Mutations in a minibinder against 8-oxo-dGTP diphosphatase

The target was 8-oxo-dGTP diphosphatase from Bacillota.

Target sequence: MKSSNKIVVALKGVIVNEGRVLIVQRAKEDKIGGGTWECVGGKIEFGEELESALLREIKEEVGLSVTVEKLLYATTFKTDPTRQVVILTYLCSSDSSNAILSKEHSSFKWATKEQLRLLLSPEIITDFEKNNVFSIEVLN

Starting binder sequence: QELSREEIREEVLKELTEIVDGNEKAGSLDPEFQFMNGVTFEDVKRYKEKFEKGLPYTEEEFQKAVRTAAFFKKYYDI

Computed backbone of the complex, before any changes:
Amino acid sequence: MKSSNKIVVALKGVIVNEGRVLIVQRAKEDKIGGGTWECVGGKIEFGEELESALLREIKEEVGLSVTVEKLLYATTFKTDPTRQVVILTYLCSSDSSNAILSKEHSSFKWATKEQLRLLLSPEIITDFEKNNVFSIEVLN
Amino acid sequence: QELSREEIREEVLKELTEIVDGNEKAGSLDPEFQFMNGVTFEDVKRYKEKFEKGLPYTEEEFQKAVRTAAFFKKYYDI
């Protein structure tokens, strides 16, 4: 039987405060091994505008109200033969560093550029390199 | 909270099992499918068998299994 193909869209924020980026680690992933940290964000819900969805996810996951500055890049990959993920990654700024984690996450960190290269999942590091994210002014 | 290599292997085995079970249910609709690190479903089956049965594996095989499991865990239910 043919299964239906599915495309899922997720939004992620490179949230900057004082030259550091907020990264999080999900509780379900902290036992798989190194390289599981990621930017804050989540799946768009049907009918949402892109930036509104990102703001909602950021508030839900880390309790911050941020400004969405601009789209940095989009990427896509399949998780299996019938499921495709699209990720839109935005630059965001926060006046506060007072993150309050949801129960989904076990840890957060306001990471320097060097810490990002050490901690982020490898595919995210690859995307950051391809799209010159490490070169943006607010991180340097 | 450093995990032992054995604890990591056990968690990875759980994820590889989910990948294999999901692929079998889908009927292997794309036998040429590769995860972003080039690992195929046949590779995943091989890693799963080695981990389950205590068969020898190389460091490269271990790391590929870990990365495939981590990738699947992060994105399969996003």

All structures and outcomes here were computed by a predictive model, with none measured in an assay.

The first variant changed the binder's Leu29 to Val and Met36 to Phe, and computed binding fell sharply. Loop position 29 lost only glancing contacts, while position 36, in helix 2, lay against the target's Glu123 with either side chain. Farther away, the binder's Arg67 lost its hydrogen bonds to the target backbone at Gly34 and Gly35. That loss may have mattered, but it could not be traced to either mutation alone.

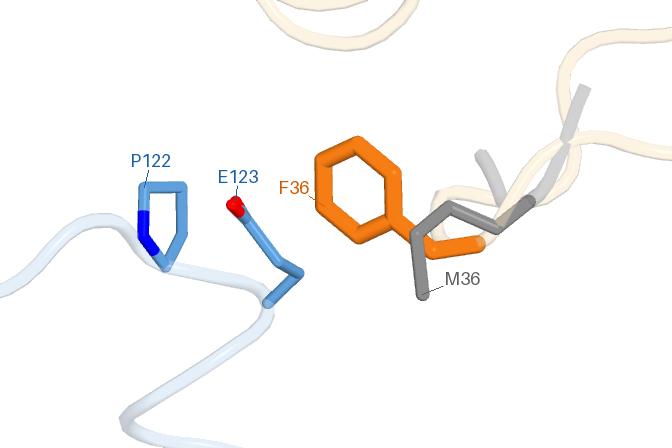
Met36 to Phe beside Pro122 and Glu123, with the old side chain in gray, the new one in orange and target residues in blue. These views use one predicted model apiece and draw its polar contacts as dashes; the text counts only contacts that most of the models share.

Next came Val12 to Ala in helix 1 and Tyr76 to Lys in helix 4, a pair that scored below the starting design. Both new side chains merely grazed the target. Here too the binder's Arg67 lost its hydrogen bonds, and its Asp30 left the target's Pro81, so the cost may have been indirect.

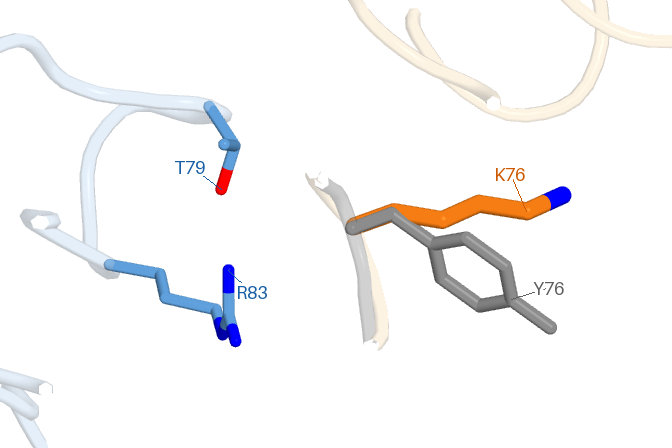
Tyr76 to Lys, near the target's Thr79 and Arg83.

Changing Ile8 to Arg and Phe72 to Tyr left computed binding about the same. Arg8, in helix 1, made a hydrogen bond to the backbone of the target's Ile32, while position 72, in helix 4, remained marginal. Losses elsewhere, including the contact between the binder's Phe71 and the target's Thr79, may have offset the new bond. The starting design remained the incumbent, the best so far.

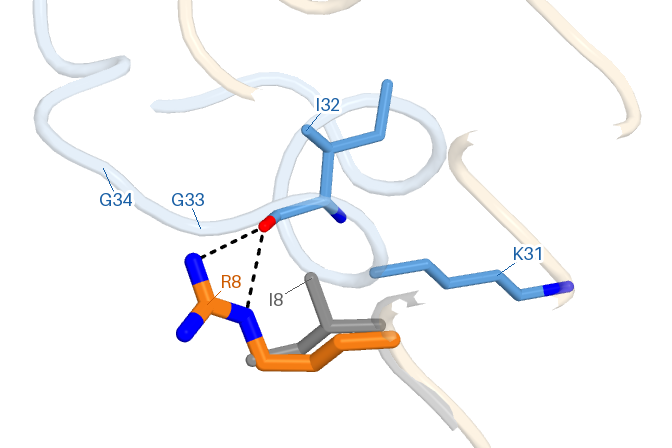
Ile8 to Arg, beside the target stretch from Lys31 to Gly34.

Glu11 to Lys with Tyr75 to Ser was predicted to impair binding severely. In helix 4, Tyr75 had rested against the target's Phe77 and hydrogen-bonded to its Glu123; in helix 1, Glu11 had touched the target's Lys31. The variant could not be placed reliably on the target. Removing a large ring and putting a positive charge beside a lysine were both plausible causes.

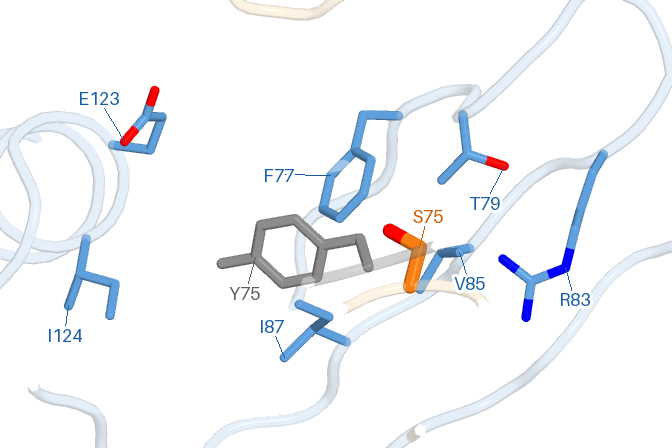
Tyr75 to Ser, among target residues including Phe77, Arg83 and Glu123.

Tyr76 to Lys was then tried alone, and computed binding went up. Position 76, previously just brushing the target's Arg83, now hydrogen-bonded to it through the binder's backbone. The whole binder also shifted, bringing its Asp30 against the target's Phe77 and Lys78, and its Glu32 against that same Phe77. Since a backbone bond needs no particular side chain, the benefit probably came from this new seating. The variant became the incumbent, and the comparison suggested that Ala12 had been the liability in the earlier pair.

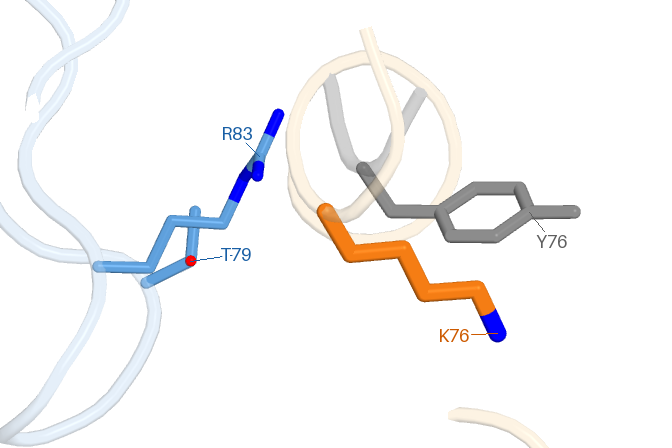
Tyr76 to Lys, with the target's Thr79 and Arg83.

On that background, Ala70 to Ile with Lys76 to Gln scored far below the incumbent. Gln76 kept the backbone bond, but position 70, in helix 4, moved from the target's Ile32 to its Gly33. The binder shifted again, and its Asp30 and Glu32 left the target's Phe77. A branched side chain may have been too bulky where alanine had fitted, although losing the lysine could also have contributed.

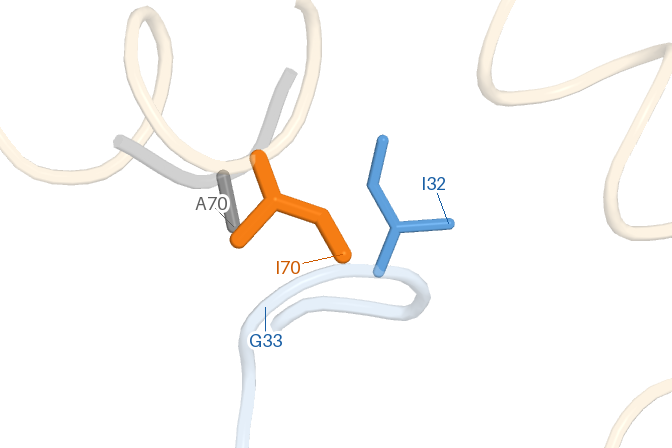
Ala70 to Ile, beside the target's Ile32 and Gly33.

The single mutation Leu3 to Phe was expected to hurt badly. Leucine, in the binder's opening loop, had made no lasting contact, whereas phenylalanine reached the target's Glu29 and Lys31. Yet the binder's Asp30 and Glu32 came away from the target strand carrying Phe77 and Lys78. The local gain apparently cost more valuable contacts elsewhere.

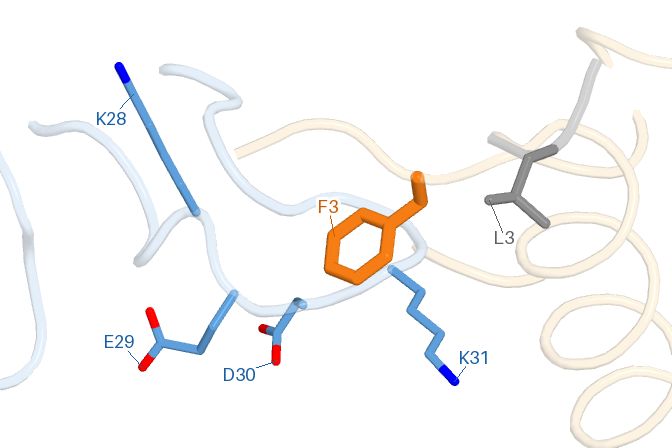
Leu3 to Phe near the target's Glu29 and Lys31, with the old binder overlaid on the new pose.

With Asp30 to Phe and Lys74 to Asp, computed binding dropped steeply, and no dependable bound structure emerged. The binder's loop residue Asp30 had hydrogen-bonded to the backbone of the target's Lys78, which a phenylalanine side chain cannot do. Lys74, in helix 4, had formed a salt bridge with the target's Glu38, despite sitting near the target's positive Lys12 and Arg26. Reversing its charge would forfeit that bridge, so either mutation could have been responsible.

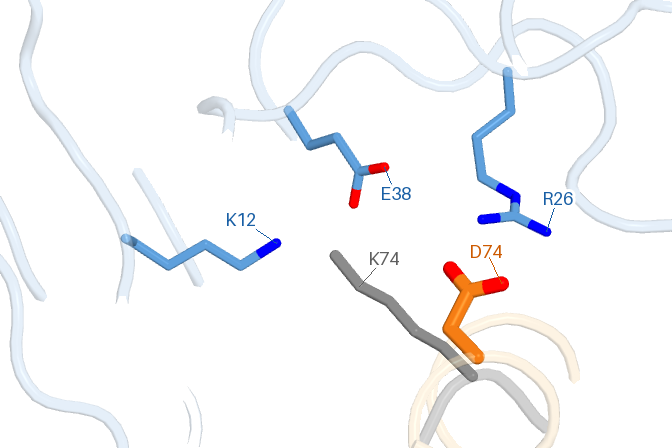
Lys74 to Asp, with the target's Lys12, Arg26 and Glu38.

The variant carrying Glu15 to Asp and Phe71 to Ala scored far below the incumbent, and its position on the target was uncertain. Glu15, in helix 1, had only skimmed the target's Ile32, while Phe71, in helix 4, had pressed against the target's Phe77 and Glu123. Losing the ring seemed the likelier cause, though it was not tested separately.

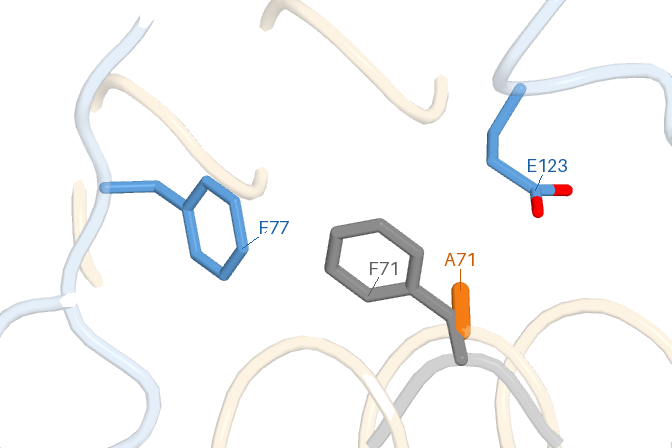
Phe71 to Ala near the target's Phe77 and Glu123, with the variant overlaid on the earlier pose.

Glu15 to Asn together with Asp30 to Asn was predicted to impair binding greatly, again leaving no trustworthy pose. Asparagine has nearly the shape of aspartate but no charge, and might have held the backbone of the target's Lys78 less well. Two negative charges disappeared at once, however, so this remained a guess.

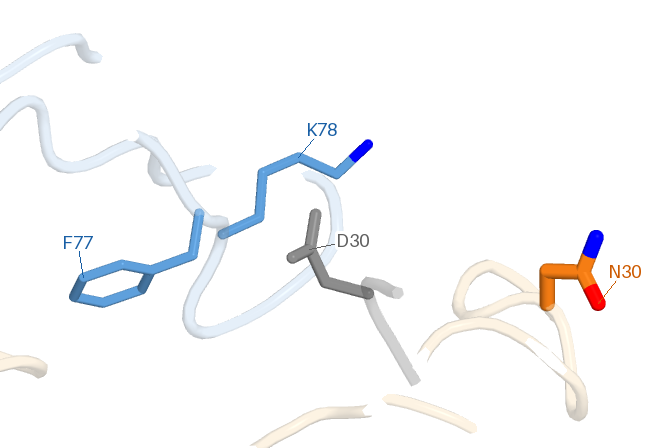
Asp30 to Asn near the target's Phe77 and Lys78, with the variant overlaid on the earlier pose.

Two neighbouring mutations in helix 4, Lys73 to Ile and Lys74 to Tyr, sent computed binding far down. Lys73 had leaned on the target's Ile32, and Lys74 had paired with the target's Glu38. No convincing arrangement was found for this variant. Both replacements tried at position 74 had removed its positive charge, consistent with a role for the salt bridge, but each came with a second mutation.

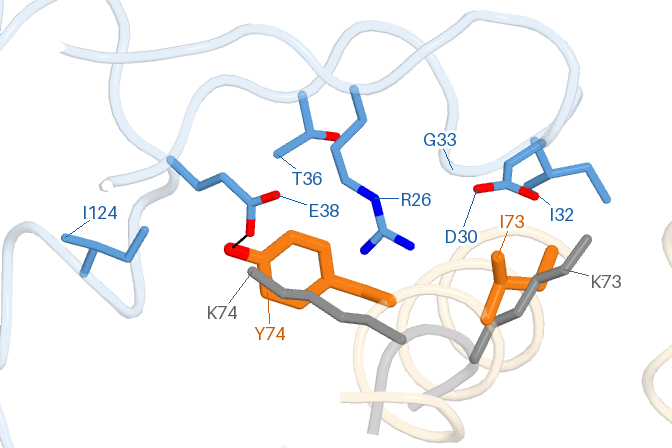
Lys73 to Ile and Lys74 to Tyr, among target residues including Arg26, Ile32 and Glu38.

Phe33 to Gln, by itself, was expected to hurt a great deal. The helix 2 phenylalanine had only light contact with the target's Phe77, Lys78 and Thr79, so its direct contacts explained little. With glutamine, though, the binder's Asp30 and Glu32 lost their packing against that strand. The ring may have supported the local structure that presented them.

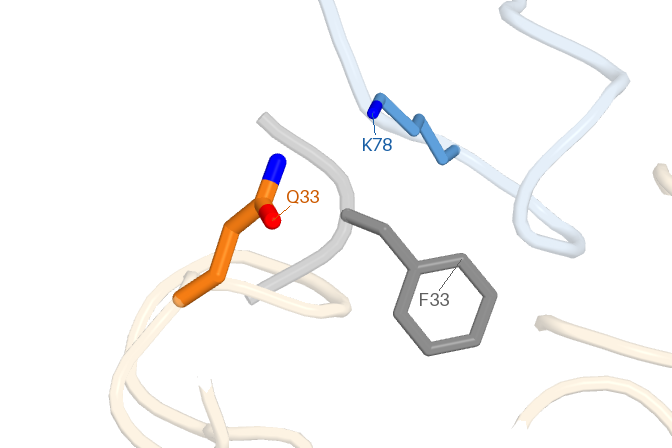
Phe33 to Gln near the target's Lys78, with the old binder overlaid on the new pose.

Asp30 to Glu with Ile78 to Tyr scored far below the incumbent. Glu30 traded close packing and a bond to the target backbone for a salt bridge with the target's Lys78. At the binder's tail, Tyr78 left the target's Val8 for its Ala10 and Val85 and hydrogen-bonded to its Lys12. Meanwhile, helix 2 lost contacts with the target's Thr126 and Lys130. The new polar bonds apparently did not repay what was given up.

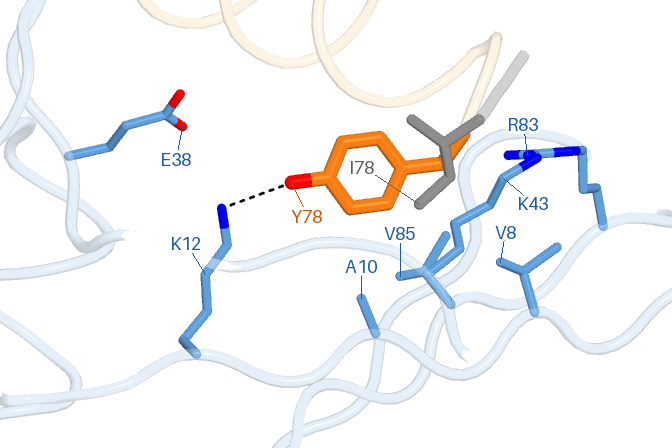
The binder's Ile78 to Tyr, among target residues including Val8, Ala10, Lys12 and Val85.

Phe35 to Arg and Met36 to Lys, both in helix 2, were together predicted to improve binding. Phe35 had lain against the target's Thr126 and Lys130, and Met36 against the target's Phe77 and Asp127. Both new side chains formed salt bridges with Asp127, and Lys36 also hydrogen-bonded to the target's Thr75 while staying against Phe77. Long, positive side chains can pack with their stems and pair with an acid at their tips, which seemingly outweighed placing Arg35 near the positive Lys130. The pair was carried forward in the new incumbent.

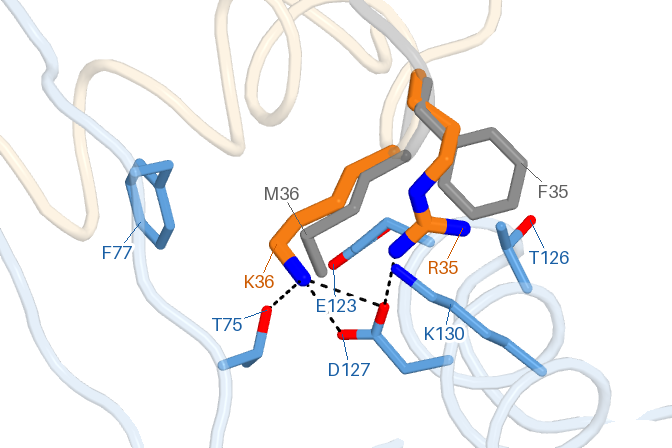
Phe35 to Arg and Met36 to Lys, with target residues including Thr75, Phe77, Asp127 and Lys130.

After Glu11 to Asp and Asp30 to Ala, computed binding went down by a wide margin. Asp11 still touched the target's Ile32 and added its Lys31. Ala30 stayed against the target's Lys78 but lost both the bond to its backbone and the contact with neighbouring Phe77. Those losses may have been decisive, even though helix 4 gained bonds to the target's Glu123.

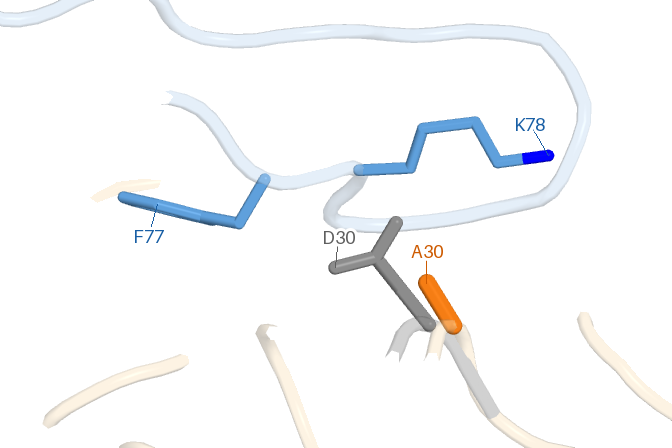
Asp30 to Ala, beside the target's Phe77 and Lys78.

Leu3 to Phe was then combined with Val12 to Ala, and the variant scored above the incumbent and replaced it. Leu3 had by now been touching the target's Lys31; Phe3 kept that contact and added the target's Glu29. Ala12 drew back from the target's Ile32, which the binder's Val66 now met, and the binder's Glu32 gained a hydrogen bond to the target's Thr75. Each mutation had earlier appeared in a lower-scoring variant. Perhaps the helix 2 salt bridges now steadied the pose, or the smaller alanine let the ring settle; these explanations were not separated.

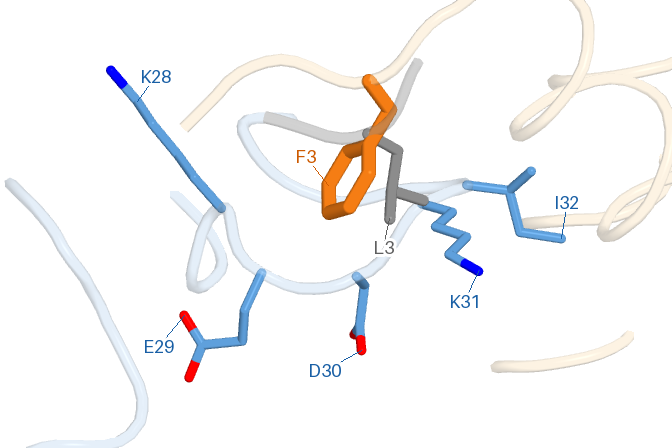
Leu3 to Phe, beside the target loop from Lys28 to Ile32.

Glu32 to Lys with Tyr75 to Phe was expected to hurt. Phe75 kept all of the tyrosine's contacts, which pointed suspicion at helix 2. There, Lys32 lost the hydrogen bond to the target's Thr75 and sat near the target's Lys130, while the binder's Arg35 lost its bridge to the target's Asp127. One more positive charge may have been too many for this patch.

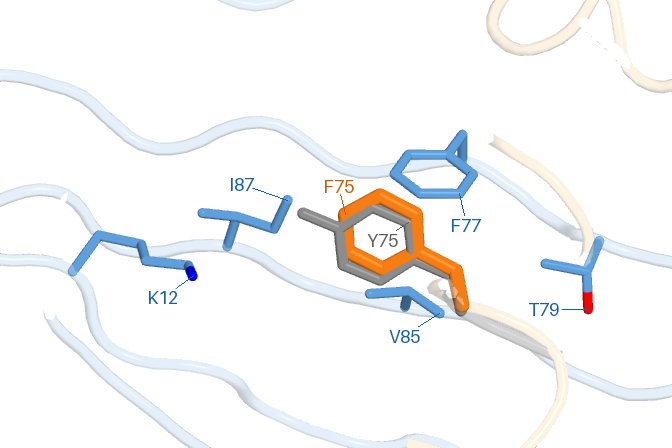
Tyr75 to Phe, among target residues including Phe77, Val85 and Ile87.

The best design overall therefore carried Leu3 to Phe, Val12 to Ala, Phe35 to Arg, Met36 to Lys and Tyr76 to Lys. Its computed binding stood far above that of the start, and its interface was predicted with confidence.

Final binder sequence: QEFSREEIREEALKELTEIVDGNEKAGSLDPEFQRKNGVTFEDVKRYKEKFEKGLPYTEEEFQKAVRTAAFFKKYKDI

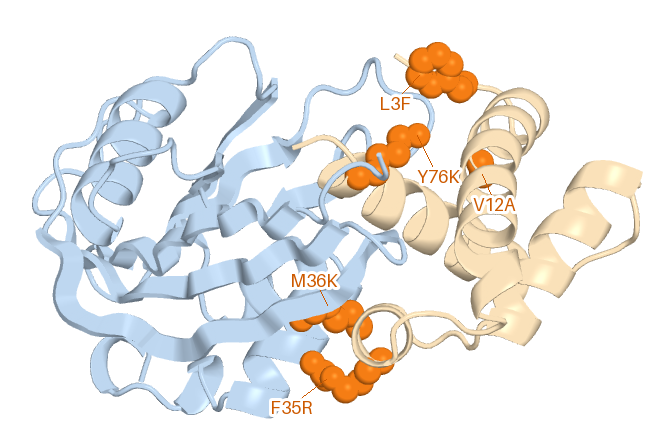
The final complex, with the target in pale blue, the binder in pale orange and side chains that differ from the start as orange spheres.

Taken together, the predictions favored a binder seated around the target's Phe77. That meant aromatic rings at binder positions 71 and 75, a short acid at 30 to meet the strand backbone, and glutamate at 32 to reach the target's Thr75. Around this centre, they favored long, positive side chains at 35 and 36 facing the target's Asp127, lysine at 74 facing its Glu38, and lysine over tyrosine at 76. The best design also kept a small alanine at 70 against the target's Ile32 and isoleucine at 78 against its Val8, while the binder's Phe3 and Ala12 were favored only as a pair, with Arg35 and Lys36 present.

The predictions went against variants that replaced the binder's Asp30 or Lys74, removed the rings at 33, 71 or 75, enlarged position 70, or reversed the charge at 32, though most of that evidence came from paired mutations. Repeatedly, they disfavored gaining a contact at the edge while loosening the hold on the target's Phe77 and Lys78.